The target is Hypervirulence associated protein TUDOR domain-containing protein, or possibly one domain of it.

Target sequence: MSDTLKVGDRVEWHSSGGTSIGKIKQKLTSPTHIKDHKVNASEEEPQYLVVSDKTGEEAAHKPEALKKLKGDKK

Starting nanobody, numbered sequentially like the target: QVQLQESGGGLVQAGGSLRLSCAASGIIFSDDFVAWYRQTPGKQRERIAIIAAGGNINYVDSVKGRFTISRDDAKNTMYLQMNSLIPEDTAVYYCNLLRFLDGSAEDFWGRGTQVTVSS

Predicted structure:
Amino acid sequence: MSDTLKVGDRVEWHSSGGTSIGKIKQKLTSPTHIKDHKVNASEEEPQYLVVSDKTGEEAAHKPEALKKLKGDKK
Amino acid sequence: QVQLQESGGGLVQAGGSLRLSCAASGIIFSDDFVAWYRQTPGKQRERIAIIAAGGNINYVDSVKGRFTISRDDAKNTMYLQMNSLIPEDTAVYYCNLLRFLDGSAEDFWGRGTQVTVSS
Repeated sequence: MSDTLKVGDRVEWHSSGGTSIGKIKQKLTSPTHIKDHKVNASEEEPQYLVVSDKTGEEAAHKPEALKKLKGDKK
Repeated sequence: QVQLQESGGGLVQAGGSLRLSCAASGIIFSDDFVAWYRQTPGKQRERIAIIAAGGNINYVDSVKGRFTISRDDAKNTMYLQMNSLIPEDTAVYYCNLLRFLDGSAEDFWGRGTQVTVSS
């Protein structure tokens, strides 16, 4: 399976304001609350807590919603 | 070992100003996220200001225009300038540093400093 995503990886995802870039802060493997909503993660279906480089905002995303970025882009 | 230590809290009249400082030891600032949080009794800790890794600064609406976050890399210190204080700003203020390493991310927290705004 894919073990290509890990904590610290630089990733890209889509949000209401367009494309966001940031880093994976945590792999979520059990039900977790982020702010005011529940994230139904499990070992079989993990999700990832990401932190936006621009805003520092946190959100949980499924791995298929994240695109790993290969290099350091500024 | 990494330590963050806040200072500059205290009692101040409404309309007044305070400058909080957060000195870091055991770590040298680089691409880290640095932030100020505050907490009132019975509520969860709230992030009010952040300098993101790329240098972008964000504030929650309740402090925009009144608070300014900054950092001095030569002194390894982060600041929160708090102007036009109101009683609702009364809280324990915490500094926070989020560092990304290969394979991990680490949150560091100070012990907090009390700010009390009286009318």

All structures and binding outcomes here come from a model, and none has been measured.

## Step 1: A53→I

The binder's A53, in CDR2, has no steady contact with the target. What does A53→I do? The variant underperforms the starting design in silico by a wide margin, and the model finds no reliable way to dock it. The contacts do not explain why isoleucine fares badly in this sequence.

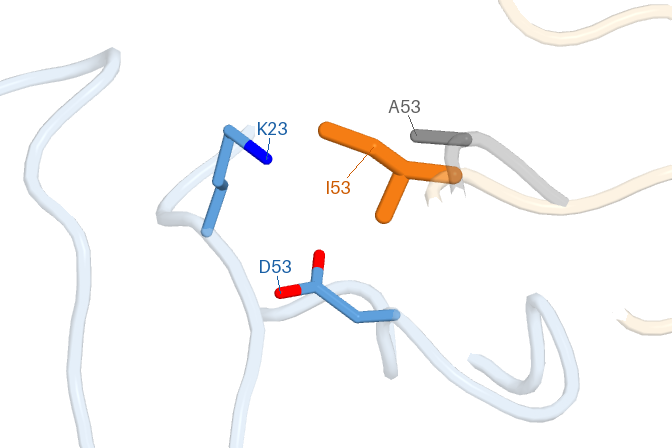
A53→I overlaid on the earlier pose, with the old side chain gray, the new one orange, and target K23 and D53 blue. Dashes in these pictures mark polar contacts in a single prediction; a bond that most other predictions lack is treated as absent in the text.

## Step 2: D102→K

In CDR3, the binder's D102 grazes target K6. How does D102→K fare? It underperforms heavily in silico, with no convincing complex. Reversing the charge may turn a faint attraction to K6 into repulsion.

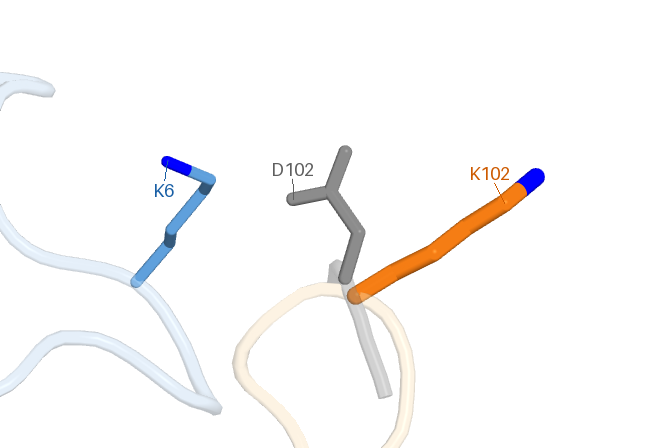
D102→K overlaid on the earlier pose, with target K6.

## Step 3: A105→E

The binder's A105, also in CDR3, rests against target K25. What comes of A105→E? In silico it underperforms badly, and its placement is uncertain. Glutamate could in principle pair with lysine, but this spot may have room only for a small side chain.

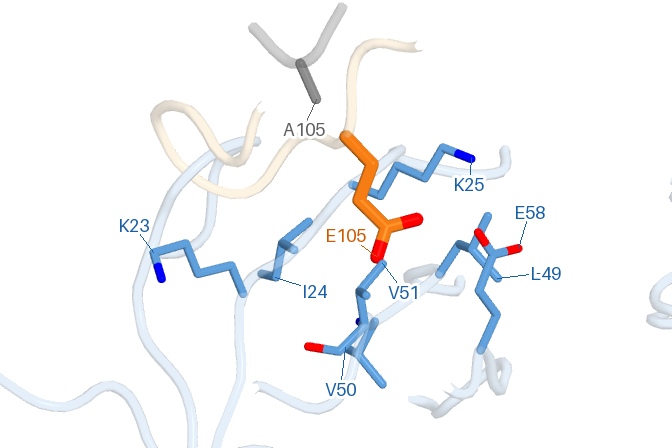
A105→E overlaid on the earlier pose, with target residues including K23, K25 and V51.

## Step 4: A52→Y and F100→Q

The binder's A52 in CDR2 brushes target D53 and K54, while its F100 in CDR3 lies against target K23, I24, K25 and V51. What happens with A52→Y and F100→Q together? The pair greatly underperforms in silico and yields no dependable pose. Tyrosine may crowd the interface, or glutamine may cover the ring's nonpolar patch poorly, but the effects cannot be separated.

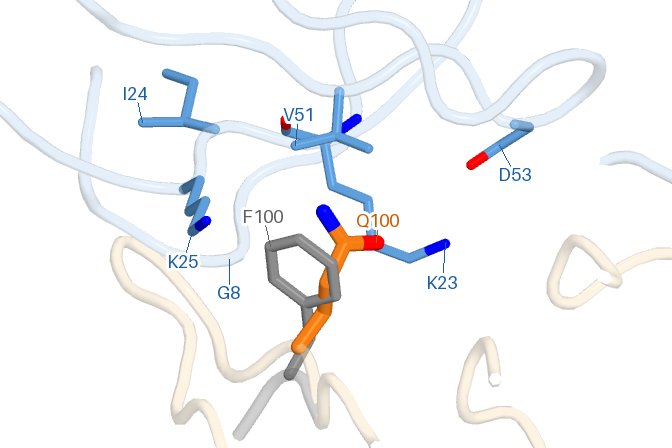
F100→Q overlaid on the earlier pose, with target residues including K23, I24, K25 and V51.

## Step 5: A105→W

How does A105→W alter things where the binder's alanine meets target K25? This swap underperforms sharply in silico, leaving the docking unresolved. Since both an acid and an aromatic fare poorly here, their greater size is a plausible common cause.

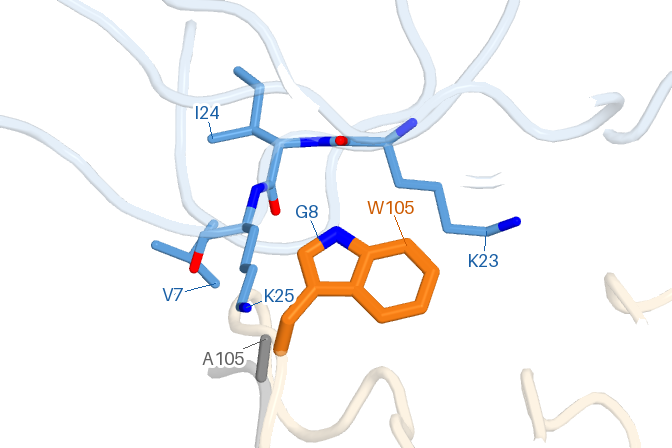
A105→W overlaid on the earlier pose, with target V7, G8, K23, I24 and K25.

## Step 6: N58→K

The binder's N58, in CDR2, hydrogen-bonds to the backbone of target K54 and leans on target T55. What is the effect of N58→K? The design underperforms by a long way in silico, and no trustworthy pose emerges. Lysine probably cannot reproduce the short amide's hydrogen bond, and it brings positive charge near K54.

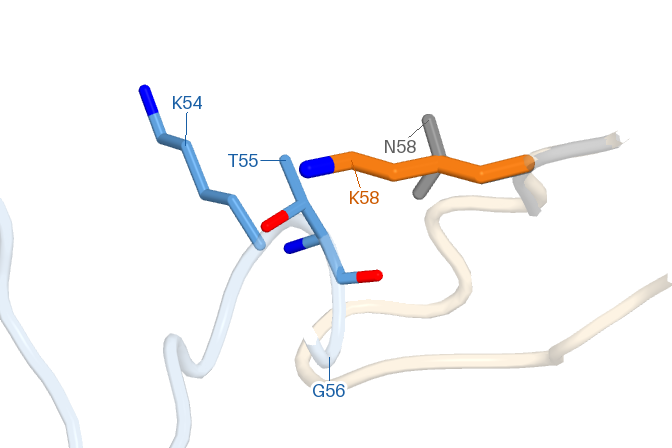
N58→K overlaid on the earlier pose, with target K54, T55 and G56.

## Step 7: N56→R and A105→W

The binder's N56 in CDR2 only skims target K54, and its A105 sits against target K25. How do N56→R and A105→W work in combination? They underperform severely in silico, without a settled binding mode. The tryptophan causes a large drop by itself, so little can be learned about the arginine.

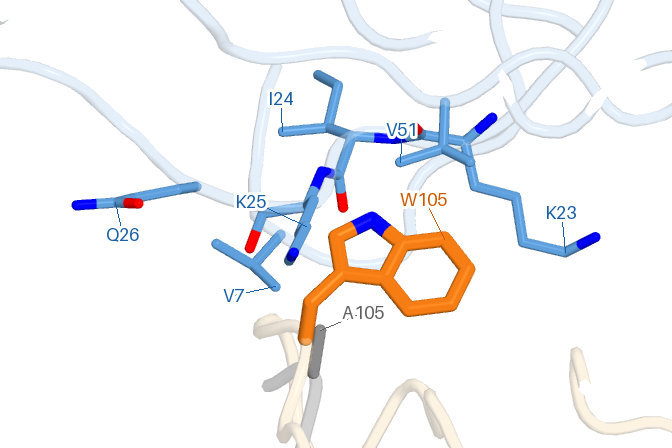
A105→W overlaid on the earlier pose, with target residues including K23, I24 and K25.

## Step 8: D107→E

In CDR3, the binder's D107 forms a salt bridge with target K25. What does D107→E change? It outperforms the starting design in silico and becomes the best design so far.

E107 keeps the bridge, and its extra methylene may let it meet the lysine more comfortably. Meanwhile, the binder's framework residue R47 loses its hydrogen bond to the target's T55 backbone and its packing against target G56, and binder A105 slips off K25. The contacts alone therefore do not account for the gain.

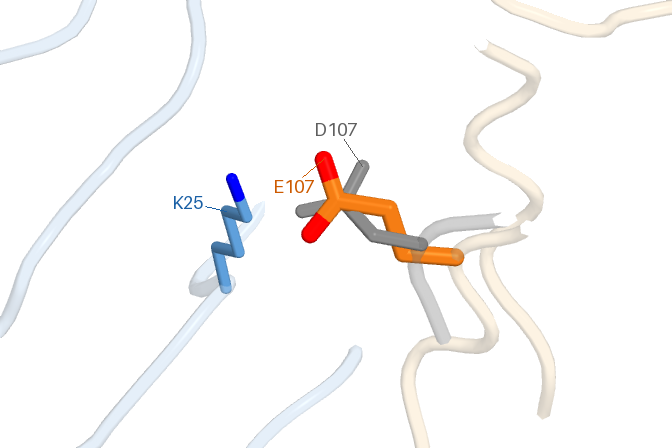
D107→E, with target K25.

## Step 9: N58→K

With E107 in place, the binder's N58 hydrogen-bonds to the backbone of target T55. How does N58→K fare in this setting? In silico it underperforms the best design so far by a large margin, with no credible docking. The result in both backgrounds suggests that a compact amide suits this stretch of backbone better than a long, positive side chain.

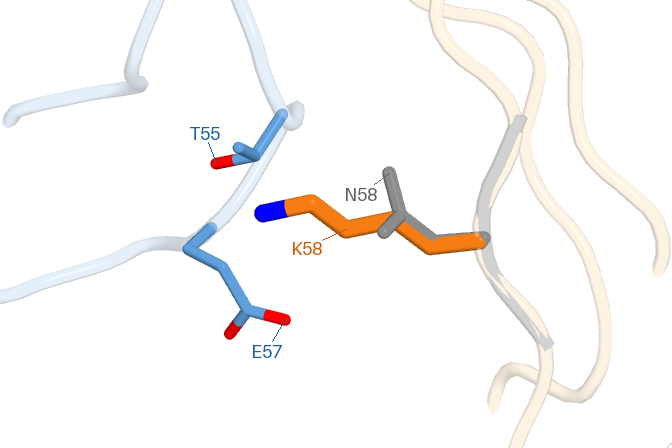
N58→K overlaid on the earlier pose, with target T55 and E57.

## Step 10: F100→I

The binder's F100 now lies against target K23, K25 and V51. What follows from F100→I? The swap underperforms markedly in silico, and the model cannot place the binder with confidence. Being nonpolar seems insufficient: a flat ring may span the valine and the lysines' hydrocarbon stems in a way that a short, branched side chain cannot.

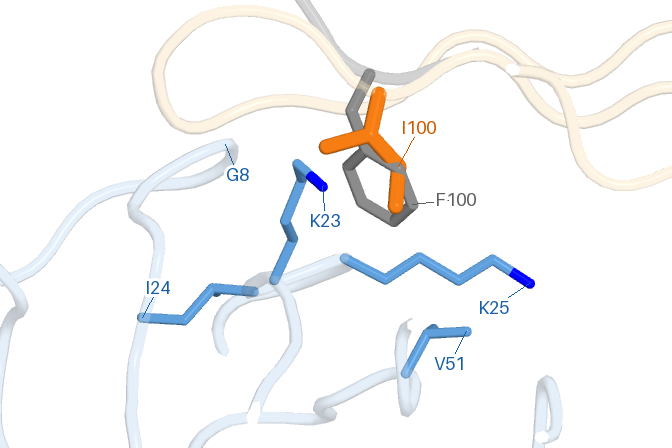
F100→I overlaid on the earlier pose, with target G8, K23, I24, K25 and V51.

## Step 11: L101→S

The binder's L101, in CDR3, makes only glancing contact with target G8. Does L101→S matter? The variant outperforms the best design so far in silico, and serine is carried forward alongside E107.

S101 is just as peripheral, but binder A105 regains its packing against target K25. Replacing a little-used greasy side chain with a small polar one may help the loop settle.

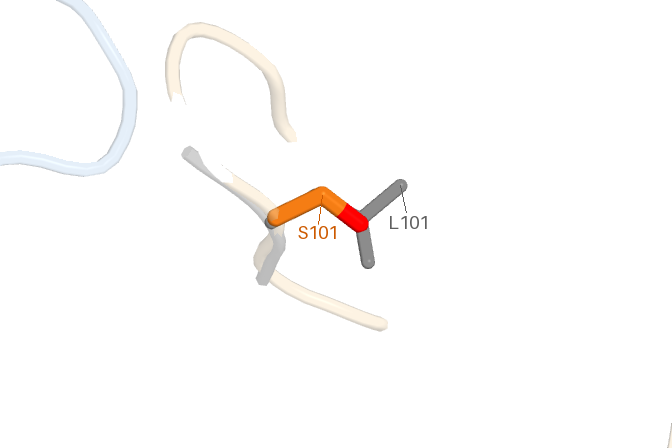
L101→S, with no target residue near enough to be drawn.

## Step 12: F100→K

What does F100→K do where the binder's ring covers target K23, K25 and V51? It underperforms drastically in silico and gives no reliable complex. Lysine would put positive charge beside the target's own lysines. Like glutamine and isoleucine, it also lacks the aromatic face that this patch appears to favor.

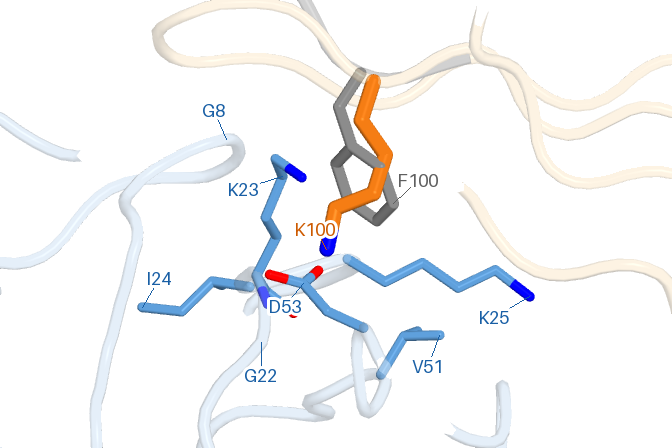
F100→K overlaid on the earlier pose, with target residues including K23, K25 and V51.

## Step 13: A53→I and N56→Y

The binder's A53 still has no steady partner, while its N56 now packs against target K54 and hydrogen-bonds to that residue's backbone. How do A53→I and N56→Y fare together? The pair outperforms the best design so far in silico, and both swaps are kept.

I53 nestles against target D53, and their backbones share a hydrogen bond. Y56 gives up the asparagine's hydrogen bond but stays against K54, and binder A52 now packs on target K54 and T55. CDR2 seems to fit this target loop more closely, though neither swap can take the credit alone. A53→I did very poorly in step 1, so its effect apparently depends on Y56, the intervening CDR3 swaps, or both.

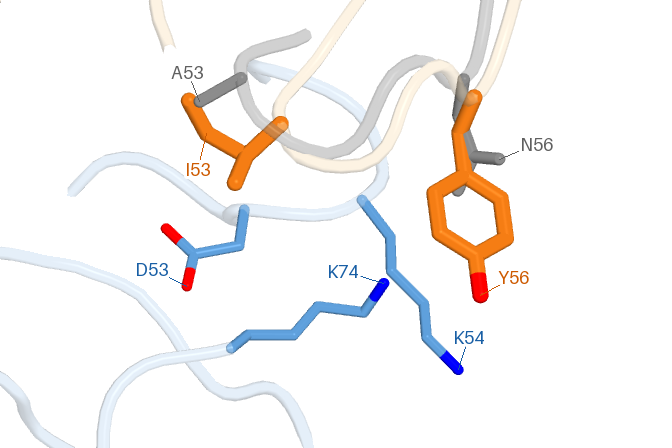
N56→Y and A53→I, with target D53, K54 and K74.

## Step 14: F33→L

In CDR1, the binder's F33 presses against target V51, S52, D53 and G56. What is the result of F33→L? In silico, the variant underperforms the best design so far by a wide margin. L33 only grazes V51, S52 and G56 and no longer reaches D53, suggesting that leucine cannot fill the space the ring occupies.

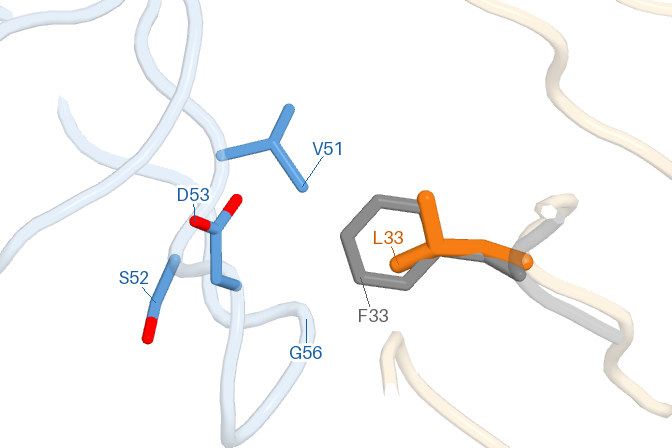
F33→L, with target V51, S52, D53 and G56.

## Step 15: S104→A and E107→R

In the binder's CDR3, S104 brushes target V7 and E107 forms the salt bridge with target K25. What do S104→A and E107→R do together? They underperform heavily in silico.

A104 still only brushes V7. R107 finds a salt bridge with target E58, but puts positive charge close to K25. Trading attraction to K25 for repulsion is the likelier cause, although the swaps are not tested separately.

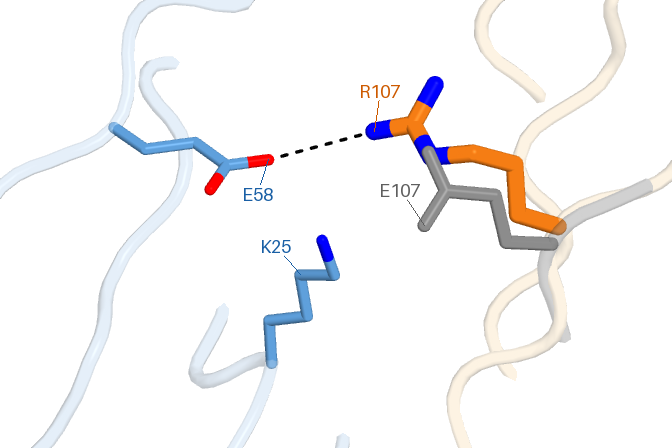
E107→R, with target K25 and E58.

## Step 16: G54→F

The binder's G54, in CDR2, makes no lasting contact with the target. How does G54→F turn out? It underperforms the best design so far in silico, though less steeply than the other setbacks. F54 scarcely reaches target D53, and binder I53 loses its backbone hydrogen bond to that residue. Glycine may allow a loop shape that phenylalanine disturbs.

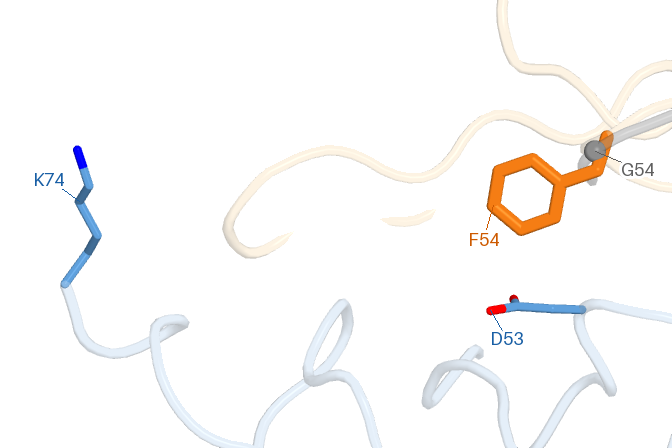
G54→F, with target D53 and K74.

## What the target favors

The best design overall comes from step 13 and carries A53→I, N56→Y, L101→S and D107→E. It far outperforms the starting design in silico, and its interface is predicted with confidence.

Final sequence: QVQLQESGGGLVQAGGSLRLSCAASGIIFSDDFVAWYRQTPGKQRERIAIIAIGGYINYVDSVKGRFTISRDDAKNTMYLQMNSLIPEDTAVYYCNLLRFSDGSAEEFWGRGTQVTVSS

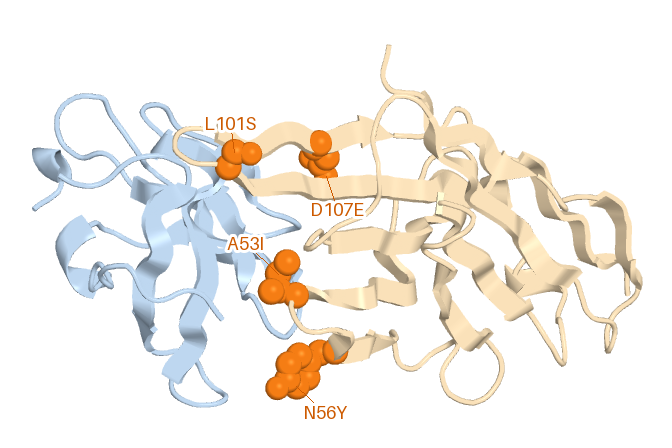
The whole final complex, with the target pale blue, the binder pale orange, and side chains that differ from the start as orange spheres.

The predictions favor aromatic rings at binder positions 33 and 100: F33 over target V51, S52, D53 and G56, and F100 over target K23, K25 and V51. Target K25 also takes an acid at binder position 107, preferably glutamate, and packing from binder L98 and the small A105. Nearby, binder D102 forms a salt bridge with target K6, and binder G103 makes a backbone hydrogen bond with target V7. Position 101 does better with serine than with leucine.

Along the target loop from D53 to T55, the predictions favor binder I53 and Y56 together, with A52 packed close, a flexible G54, and N58 hydrogen-bonded to the backbone. Binder R47 adds backbone hydrogen bonds to target T55 and G56 and a salt bridge with target E57, although, like L98 and G103, it is never varied.

For predicted binding, avoid positive charge facing the target's lysines at binder positions 58, 100, 102 and probably 107, larger side chains at 54 and 105, and nonaromatic replacements for F33 or F100.